Q: A phenylalanine sits in a helix just past a short loop, at the site of interest on a phage tail assembly protein from Moraxellaceae. What does a nanobody need to bind this target?

The target sequence: MSKDNQTQELPAATVQNPDLETVTLDTPIVRGDTVISQITIRKPKAGSLRGLSLTDVLKLEFDAIAKLVPRVASPVLVEHDLADMDLADFTKVATAVVGFFASPAERAKAKANLESQSA

The starting nanobody: QVQLVESGGGSVQPGGSLRLSCVVSGYTPNIFYMGWFRQVPGKGLEWVSGILLPGGFTYYADSVKGRFTISQDNAKNTVYLQMNSLKPEDTAMYYCAARTSFSFSSGAFDYWGKGTQVTVSS

Backbone model:
């Protein structure tokens, strides 16, 4: 097959891991000699919600978010890290984790809009 | 002073549709999340739907998924709940509520409307 309409390279900005969302903290978490300035949130699975109400998560109940995030974050976080987090950073983290419960279409649209605003 | 004012309630037959509006007026700090709740006499508040205003992500309780649609019009400071295929069990007082980026207190929304009645007669 000598003709291939796939000669163009895919735009780098459109190829992302849809199961990961990375959040940069404005106020890093300092834990001894360790400084955490970036948190990667992975898409929650059914087991991630064990003991939690999906309704509480979707309405952004603090206790639900503070329990959920440690189950899906890298590097490892504990509830106290969320409780002591700068409010603006907590909002970014909560938005990242709850965004995974949006439809795939909404997520794709939101990521496309964010990339079209490139610096 | 922030005020939330619901409208659009009323009586409809089963299978009918209503569109609720929630107009936000007054000083409006950084509202992060808007939600719709409903209450049947003798029961607690039930979360129905929510919209995460940064990003516009929408969420629904299982009991209304596929029938209700939440949306926003930022130019009018208004959040809507389109309710289709209404059932008698959707009969309730409907409230809109808001959370600001400054209010992540457990279980609390900062501002509540007075409610609008929806009645679905079988």
């Amino acid at each position: 097959m000598s003709k291939d309409n796939q000669t163009q390279e895919l735009p780098a900005a459109t190829v992302q891991n849809p199961d990961l969302e990375t959040v940069t903290l404005d106020t890093p978490i300092v834990r001894g000699d360790t400084v955490i300035s970036q948190i990667t949130i992975r898409k929650p699975k059914a087991g991630s919600l064990r003991g939690l109400s999906l309704t509480d998560v979707l309405k952004l109940e603090f206790d639900a978010i503070a329990k959920l995030v440690p189950r899906v974050a890298s590097p490892v976080l504990v509830e106290h890290d969320l409780a002591d987090m700068d409010l603006a950073d907590f909002t970014k983290v909560a938005t990242a984790v709850v965004g995974f419960f949006a439809s795939p279409a909404e997520r794709a649209k939101a990521k496309a809009n964010l990339e079209s605003q490139s610096a | 002073q922030v005020q939330l004012v619901e409208s659009g309630g009323g009586s409809v037959q089963p299978g009918g549709s209503l569109r609720l509006s929630c107009v936000v007026s007054g000083y409006t700090p950084n509202i992060f999340y808007m939600g719709w709740f409903r209450q049947v006499p003798g029961k607690g508040l039930e979360w129905v739907s929510g919209i995460l205003l940064p990003g516009g992500f929408t969420y629904y309780a299982d009991s209304v998924k596929g029938r209700f649609t939440i949306s926003q019009d930022n130019a009018k400071n208004t959040v809507y709940l389109q309710m289709n295929s209404l059932k008698p069990e959707d009969t309730a007082m409907y409230y809109c509520a808001a959370r600001t980026s400054f209010s992540f207190s457990s279980g609390a929304f900062d501002y509540w409307g007075k409610g609008t009645q929806v009645t679905v007669s079988s």

A: Comparing swaps gives clues. Every verdict on binding comes from a predicted interface, so structures and outcomes alike are computed, not measured. Numbering runs sequentially along each chain, without an antibody scheme.

Q: What does F102E do in the binder's CDR3 loop?

A: Computed binding goes down. Neither the start nor this design docks reliably, so contacts cannot explain the cost of trading a ring for an acid.

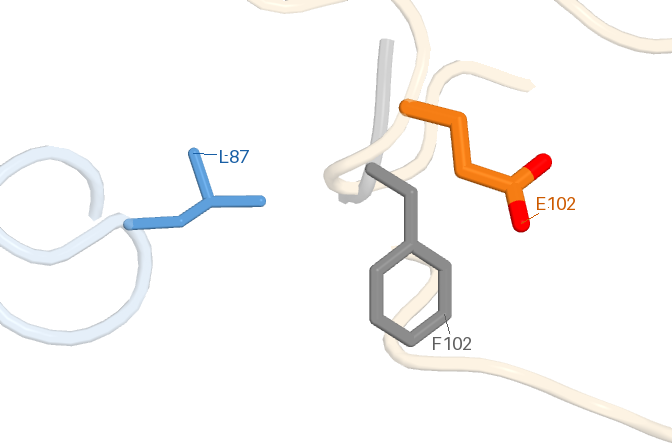
F102E near target Leu87, with the old side chain gray, the new one orange and target residues blue. Here and below, any dashes link polar atoms that lie close in one sampled model; a bond that most other predictions lack is treated as absent in the text.

Q: And Y33F, in CDR1?

A: It also lowers computed binding. The swap removes only a hydroxyl, but with the placement still uncertain, no partner can be assigned to that group.

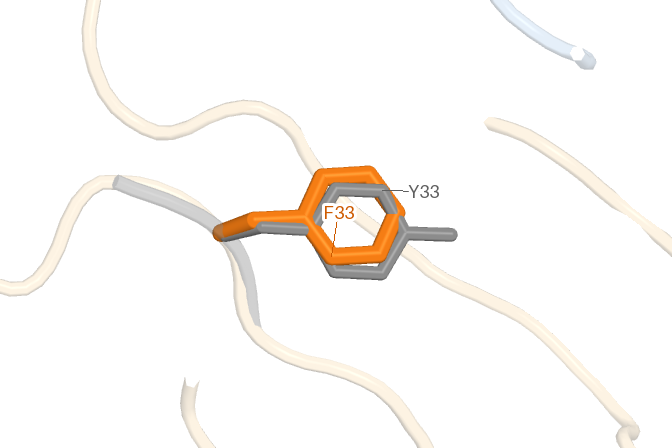
Y33F, with the old binder laid onto the new pose and no target residue close enough to draw.

Q: What about Y33T+F109H?

A: Down again goes computed binding. CDR1 loses a ring and CDR3 gets a more polar one, with no dependable pose to explain the result.

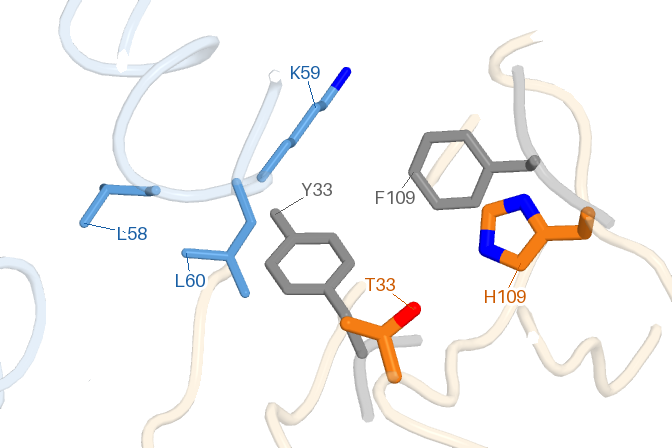
Y33T+F109H with target Leu58, Lys59 and Leu60.

Q: How does Y59H fare in CDR2?

A: Computed binding falls. Histidine is smaller and more polar than tyrosine, but the docking remains too uncertain to say what it touches.

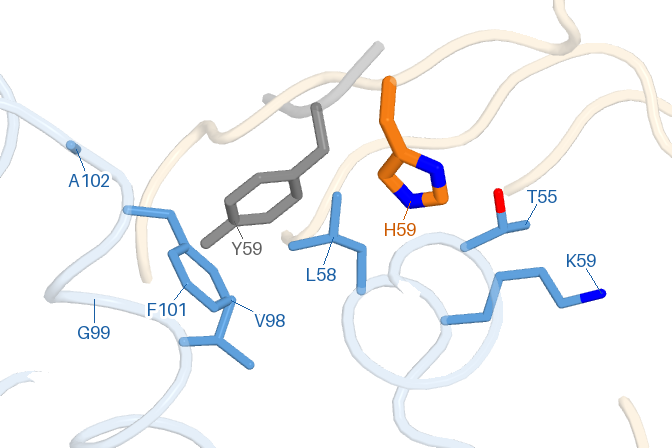
Y59H with target residues including Leu58, Val98 and Phe101.

Q: And F57Y, in the same loop?

A: Computed binding stays about level. The added hydroxyl does not settle the pose, and the start remains the best design so far.

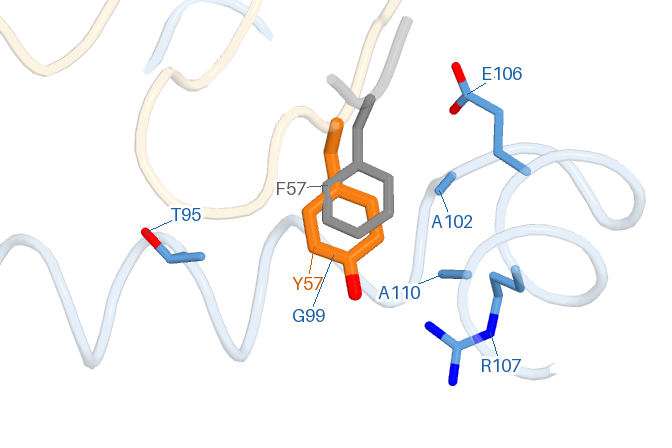
F57Y with target residues including Ala102, Glu106 and Arg107.

Q: What happens with R99K+S105R in CDR3?

A: Computed binding goes up sharply, making this the best design so far. The nanobody now has a well-defined position, with its Lys99 against target Leu60, plausibly through lysine's hydrocarbon stem. Binder Arg105 finds no consistent partner. The contacts hint at position 99, but the swaps come together, so neither earns the credit alone. Both carry forward.

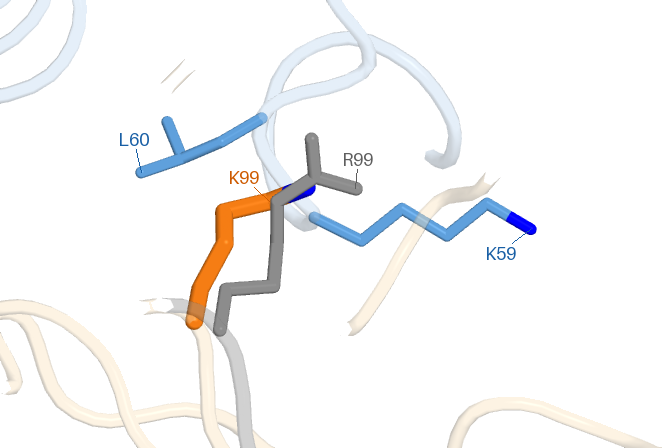
R99K beside target Lys59 and Leu60.

Q: From there, what does T58N+S103I+R105W do?

A: It sends computed binding far down, and the pose becomes uncertain again. In CDR2, binder Thr58 hydrogen-bonds to target Glu106 through both backbone and side chain, a geometry asparagine may not reproduce. Binder Ser103 and Arg105 have no stable contacts to lose, though bulky hydrophobic replacements could disturb CDR3. Any of these swaps could be responsible.

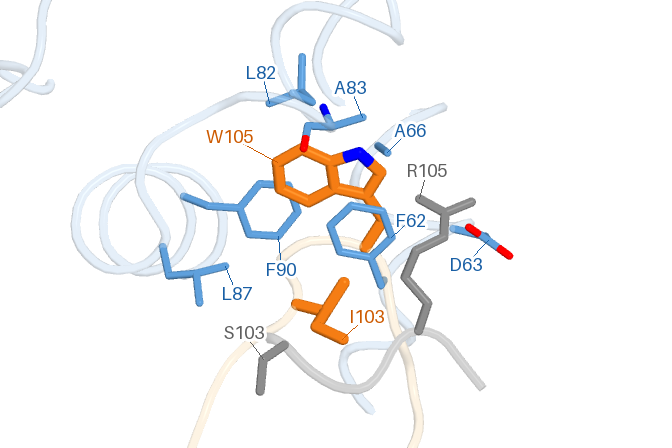
S103I+R105W laid onto the earlier design's pose, with target residues including Phe62, Leu87 and Phe90.

Q: What about Y33K+F57Y?

A: Computed binding drops steeply, and reliable docking is lost. In the best design so far, Tyr33 hydrogen-bonds to the backbone of target Leu58 and lies against target Lys59 and Leu60. Binder Phe57 covers target Gly99, Ala102, Glu106, Arg107 and Ala110, where the small residues probably leave room for a ring. Lysine may be a poor substitute for tyrosine's flat face, or the new hydroxyl at 57 may fit badly.

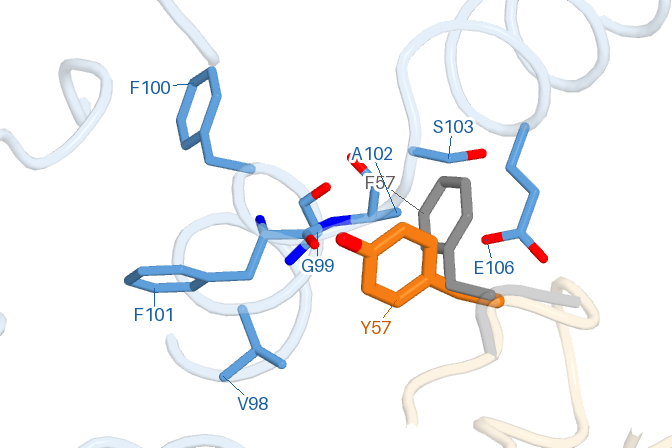
F57Y laid onto the earlier design's pose, with target residues including Gly99, Ala102 and Glu106.

Q: And G55N+F57V+F102I?

A: Computed binding goes down. Binder Val57 keeps only target Arg107 from the ring's broad patch. Binder Ile102 just grazes target Leu87, whereas Phe102 rests on target Leu60, Phe62, Phe90, Thr91 and Ala94. The nanobody shifts, and its Thr58 loses its hydrogen bonds to target Glu106. Light contacts from binder Asn55, new backbone bonds to target Gln117 and binder Phe104 meeting target Leu60 apparently do not compensate.

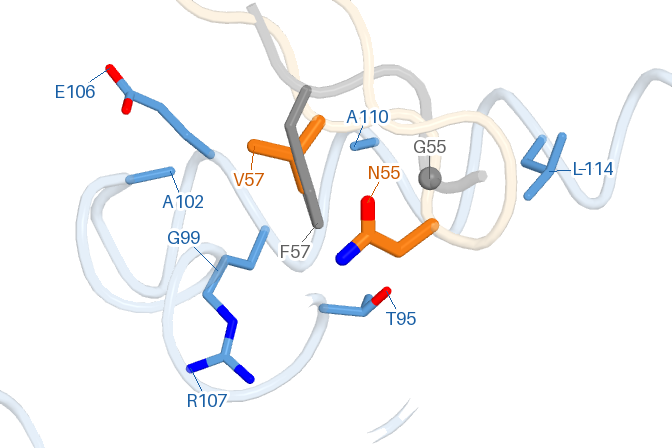
G55N+F57V with target residues including Arg107, Ala110 and Leu114.

Q: What does G55L do by itself?

A: Computed binding rises, and this becomes the best design so far. Binder Gly55 only brushes target Ala110, while leucine settles against it, and binder Thr58 now also presses on target Glu106. A nonpolar side chain probably fills space beside this helix that glycine leaves empty.

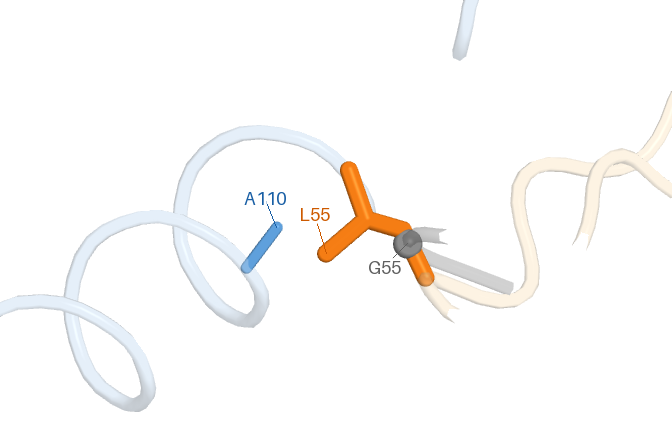
G55L beside target Ala110.

Q: With that leucine kept, how does F104L fare?

A: Computed binding hardly moves, so the swap is not kept. Binder Leu104 contacts target Phe90 and Thr91 in place of the ring's contact with target Phe62. Binder Arg105 takes over that phenylalanine and hydrogen-bonds to the backbone of target Leu82 and Met85. The added contacts bring no clear gain.

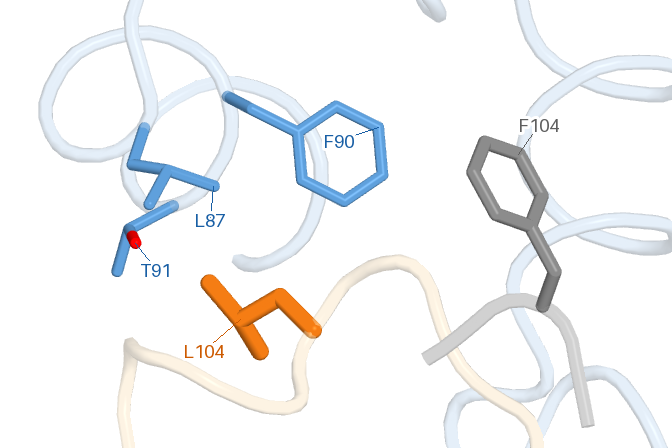
F104L with target Leu87, Phe90 and Thr91, the old binder laid onto the new pose.

Q: What about the combination F102E+F104L+R105K?

A: This takes computed binding up, and all three swaps enter the best design so far. Binder Glu102 gives up the ring's hydrophobic patch and only skims target Leu87, but its neighbours cover much of that surface. Binder Leu104 sits on target Leu60, Phe90 and Thr91. Binder Lys105 lies along target Phe62, Leu87 and Phe90 and hydrogen-bonds to the backbone of target Leu82, Ala83 and Met85. Binder Lys99 also trades its packing for bonds to the backbone of target Lys59 and Leu60.

Lysine plausibly suits position 105 because its stem crosses hydrophobic side chains while its amine reaches backbone carbonyls. Still, R105K is never isolated. Since F102E and F104L each fail to help alone in earlier designs, the gain may depend on the loop rearranging as a whole.

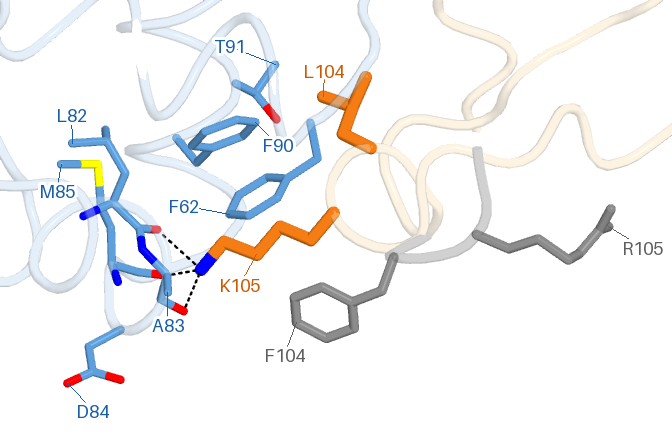
F104L+R105K with target residues including Phe62, Leu82, Met85 and Phe90, the old binder laid onto the new pose.

Q: What does K99F do to that design?

A: Computed binding goes down a long way. Binder Phe99 touches target Leu60 but cannot make lysine's hydrogen bonds to the backbone there. Binder Leu55, Thr58 and Lys105 lose contacts too. The amine seems to supply something that hydrophobic contact cannot replace.

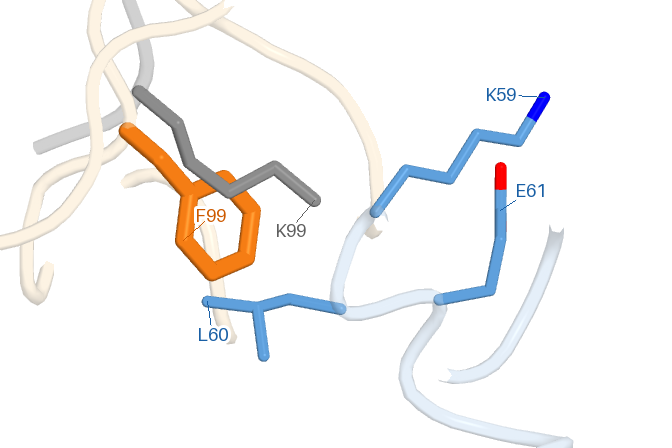
K99F beside target Lys59, Leu60 and Glu61.

Q: And F32N+K99L?

A: The fall in computed binding is again large. Binder Leu99 likewise meets target Leu60 without the backbone bonds. In CDR1, Asn32 keeps target Thr91 but loses the ring's contact with target Leu60. This fits a preference for lysine at 99, though F32N may share the blame.

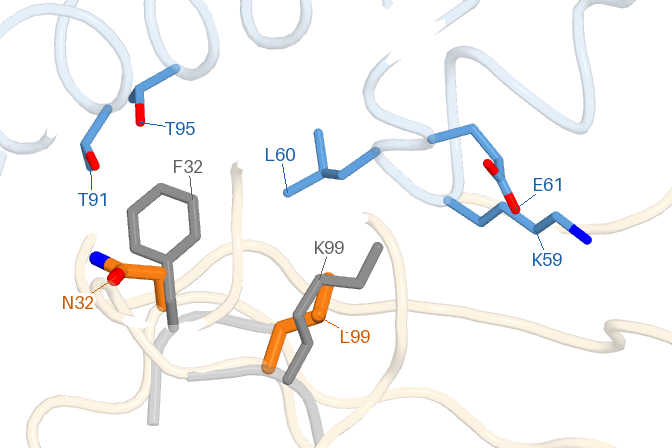
F32N+K99L with target residues including Lys59, Leu60 and Thr91.

Q: How about F32P+L52M+F57L?

A: Computed binding drops heavily. Binder Met52 gains packing against target Thr95 and Val98, where leucine makes only glancing contact with the target. However, binder Pro32 loses target Leu60, Leu57 loses target Gly99, and Thr58 loses its hydrogen bonds to target Glu106. Removing both rings may outweigh the gain, but the effects cannot be separated.

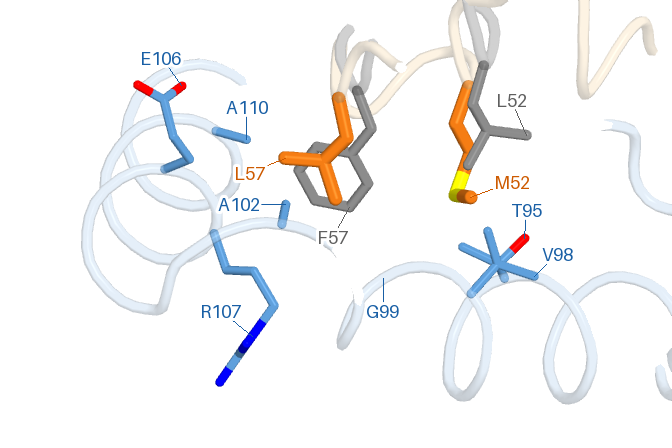
L52M+F57L with target residues including Thr95, Val98, Gly99 and Glu106.

Q: What does E102W do?

A: Computed binding is essentially unchanged, so glutamate stays. Binder Trp102 rests more fully on target Leu87, while binder Leu55 loses target Thr95. With its neighbours covering the hydrophobic patch, position 102 appears to tolerate very different side chains.

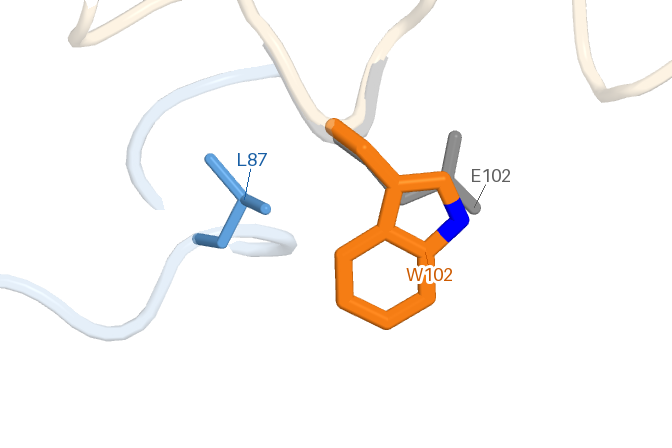
E102W beside target Leu87.

Q: Which design is best overall?

A: The one carrying G55L+R99K+F102E+F104L+S105K relative to the start. Its computed binding is far higher, and its interface is confidently predicted.

Its sequence: QVQLVESGGGSVQPGGSLRLSCVVSGYTPNIFYMGWFRQVPGKGLEWVSGILLPLGFTYYADSVKGRFTISQDNAKNTVYLQMNSLKPEDTAMYYCAAKTSESLKSGAFDYWGKGTQVTVSS

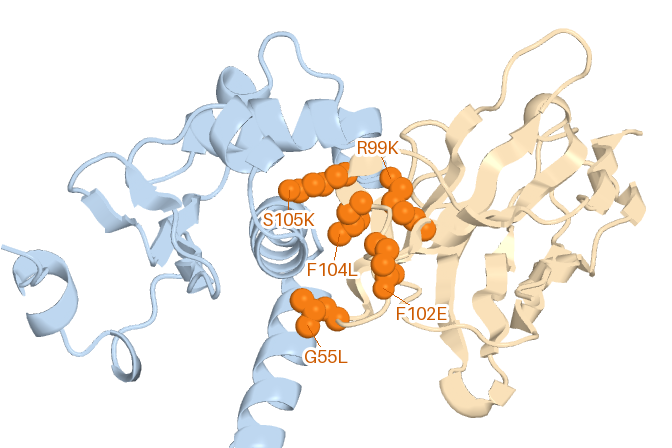
The whole final complex, target pale blue and binder pale orange, with side chains that differ from the start as orange spheres.

Q: So what does this target want from a binder?

A: The predictions favor hydrophobic cover combined with hydrogen bonds to the target's backbone. In CDR3, that means Lys99 reaching target Lys59 and Leu60, and Leu104 with Lys105 covering the patch around target Phe90, with that lysine also bonding to the backbone near target Leu82.

In CDR1, they favor the rings of Phe32 and Tyr33 against target Leu60. In CDR2, they favor Leu55 over glycine, Phe57 across target Gly99 to Ala110, and Thr58 bonded to target Glu106. Binder Tyr59 bonds to the backbone of target Val98 and, with framework Trp47, covers target Leu58.

They disfavor hydrophobic replacements for binder Lys99, as well as designs that remove the rings at 32, 33 or 57 or disturb Thr58, though the evidence for those positions comes mostly from combined swaps. Extra bulk at 102 brings no predicted benefit once its neighbours cover the patch.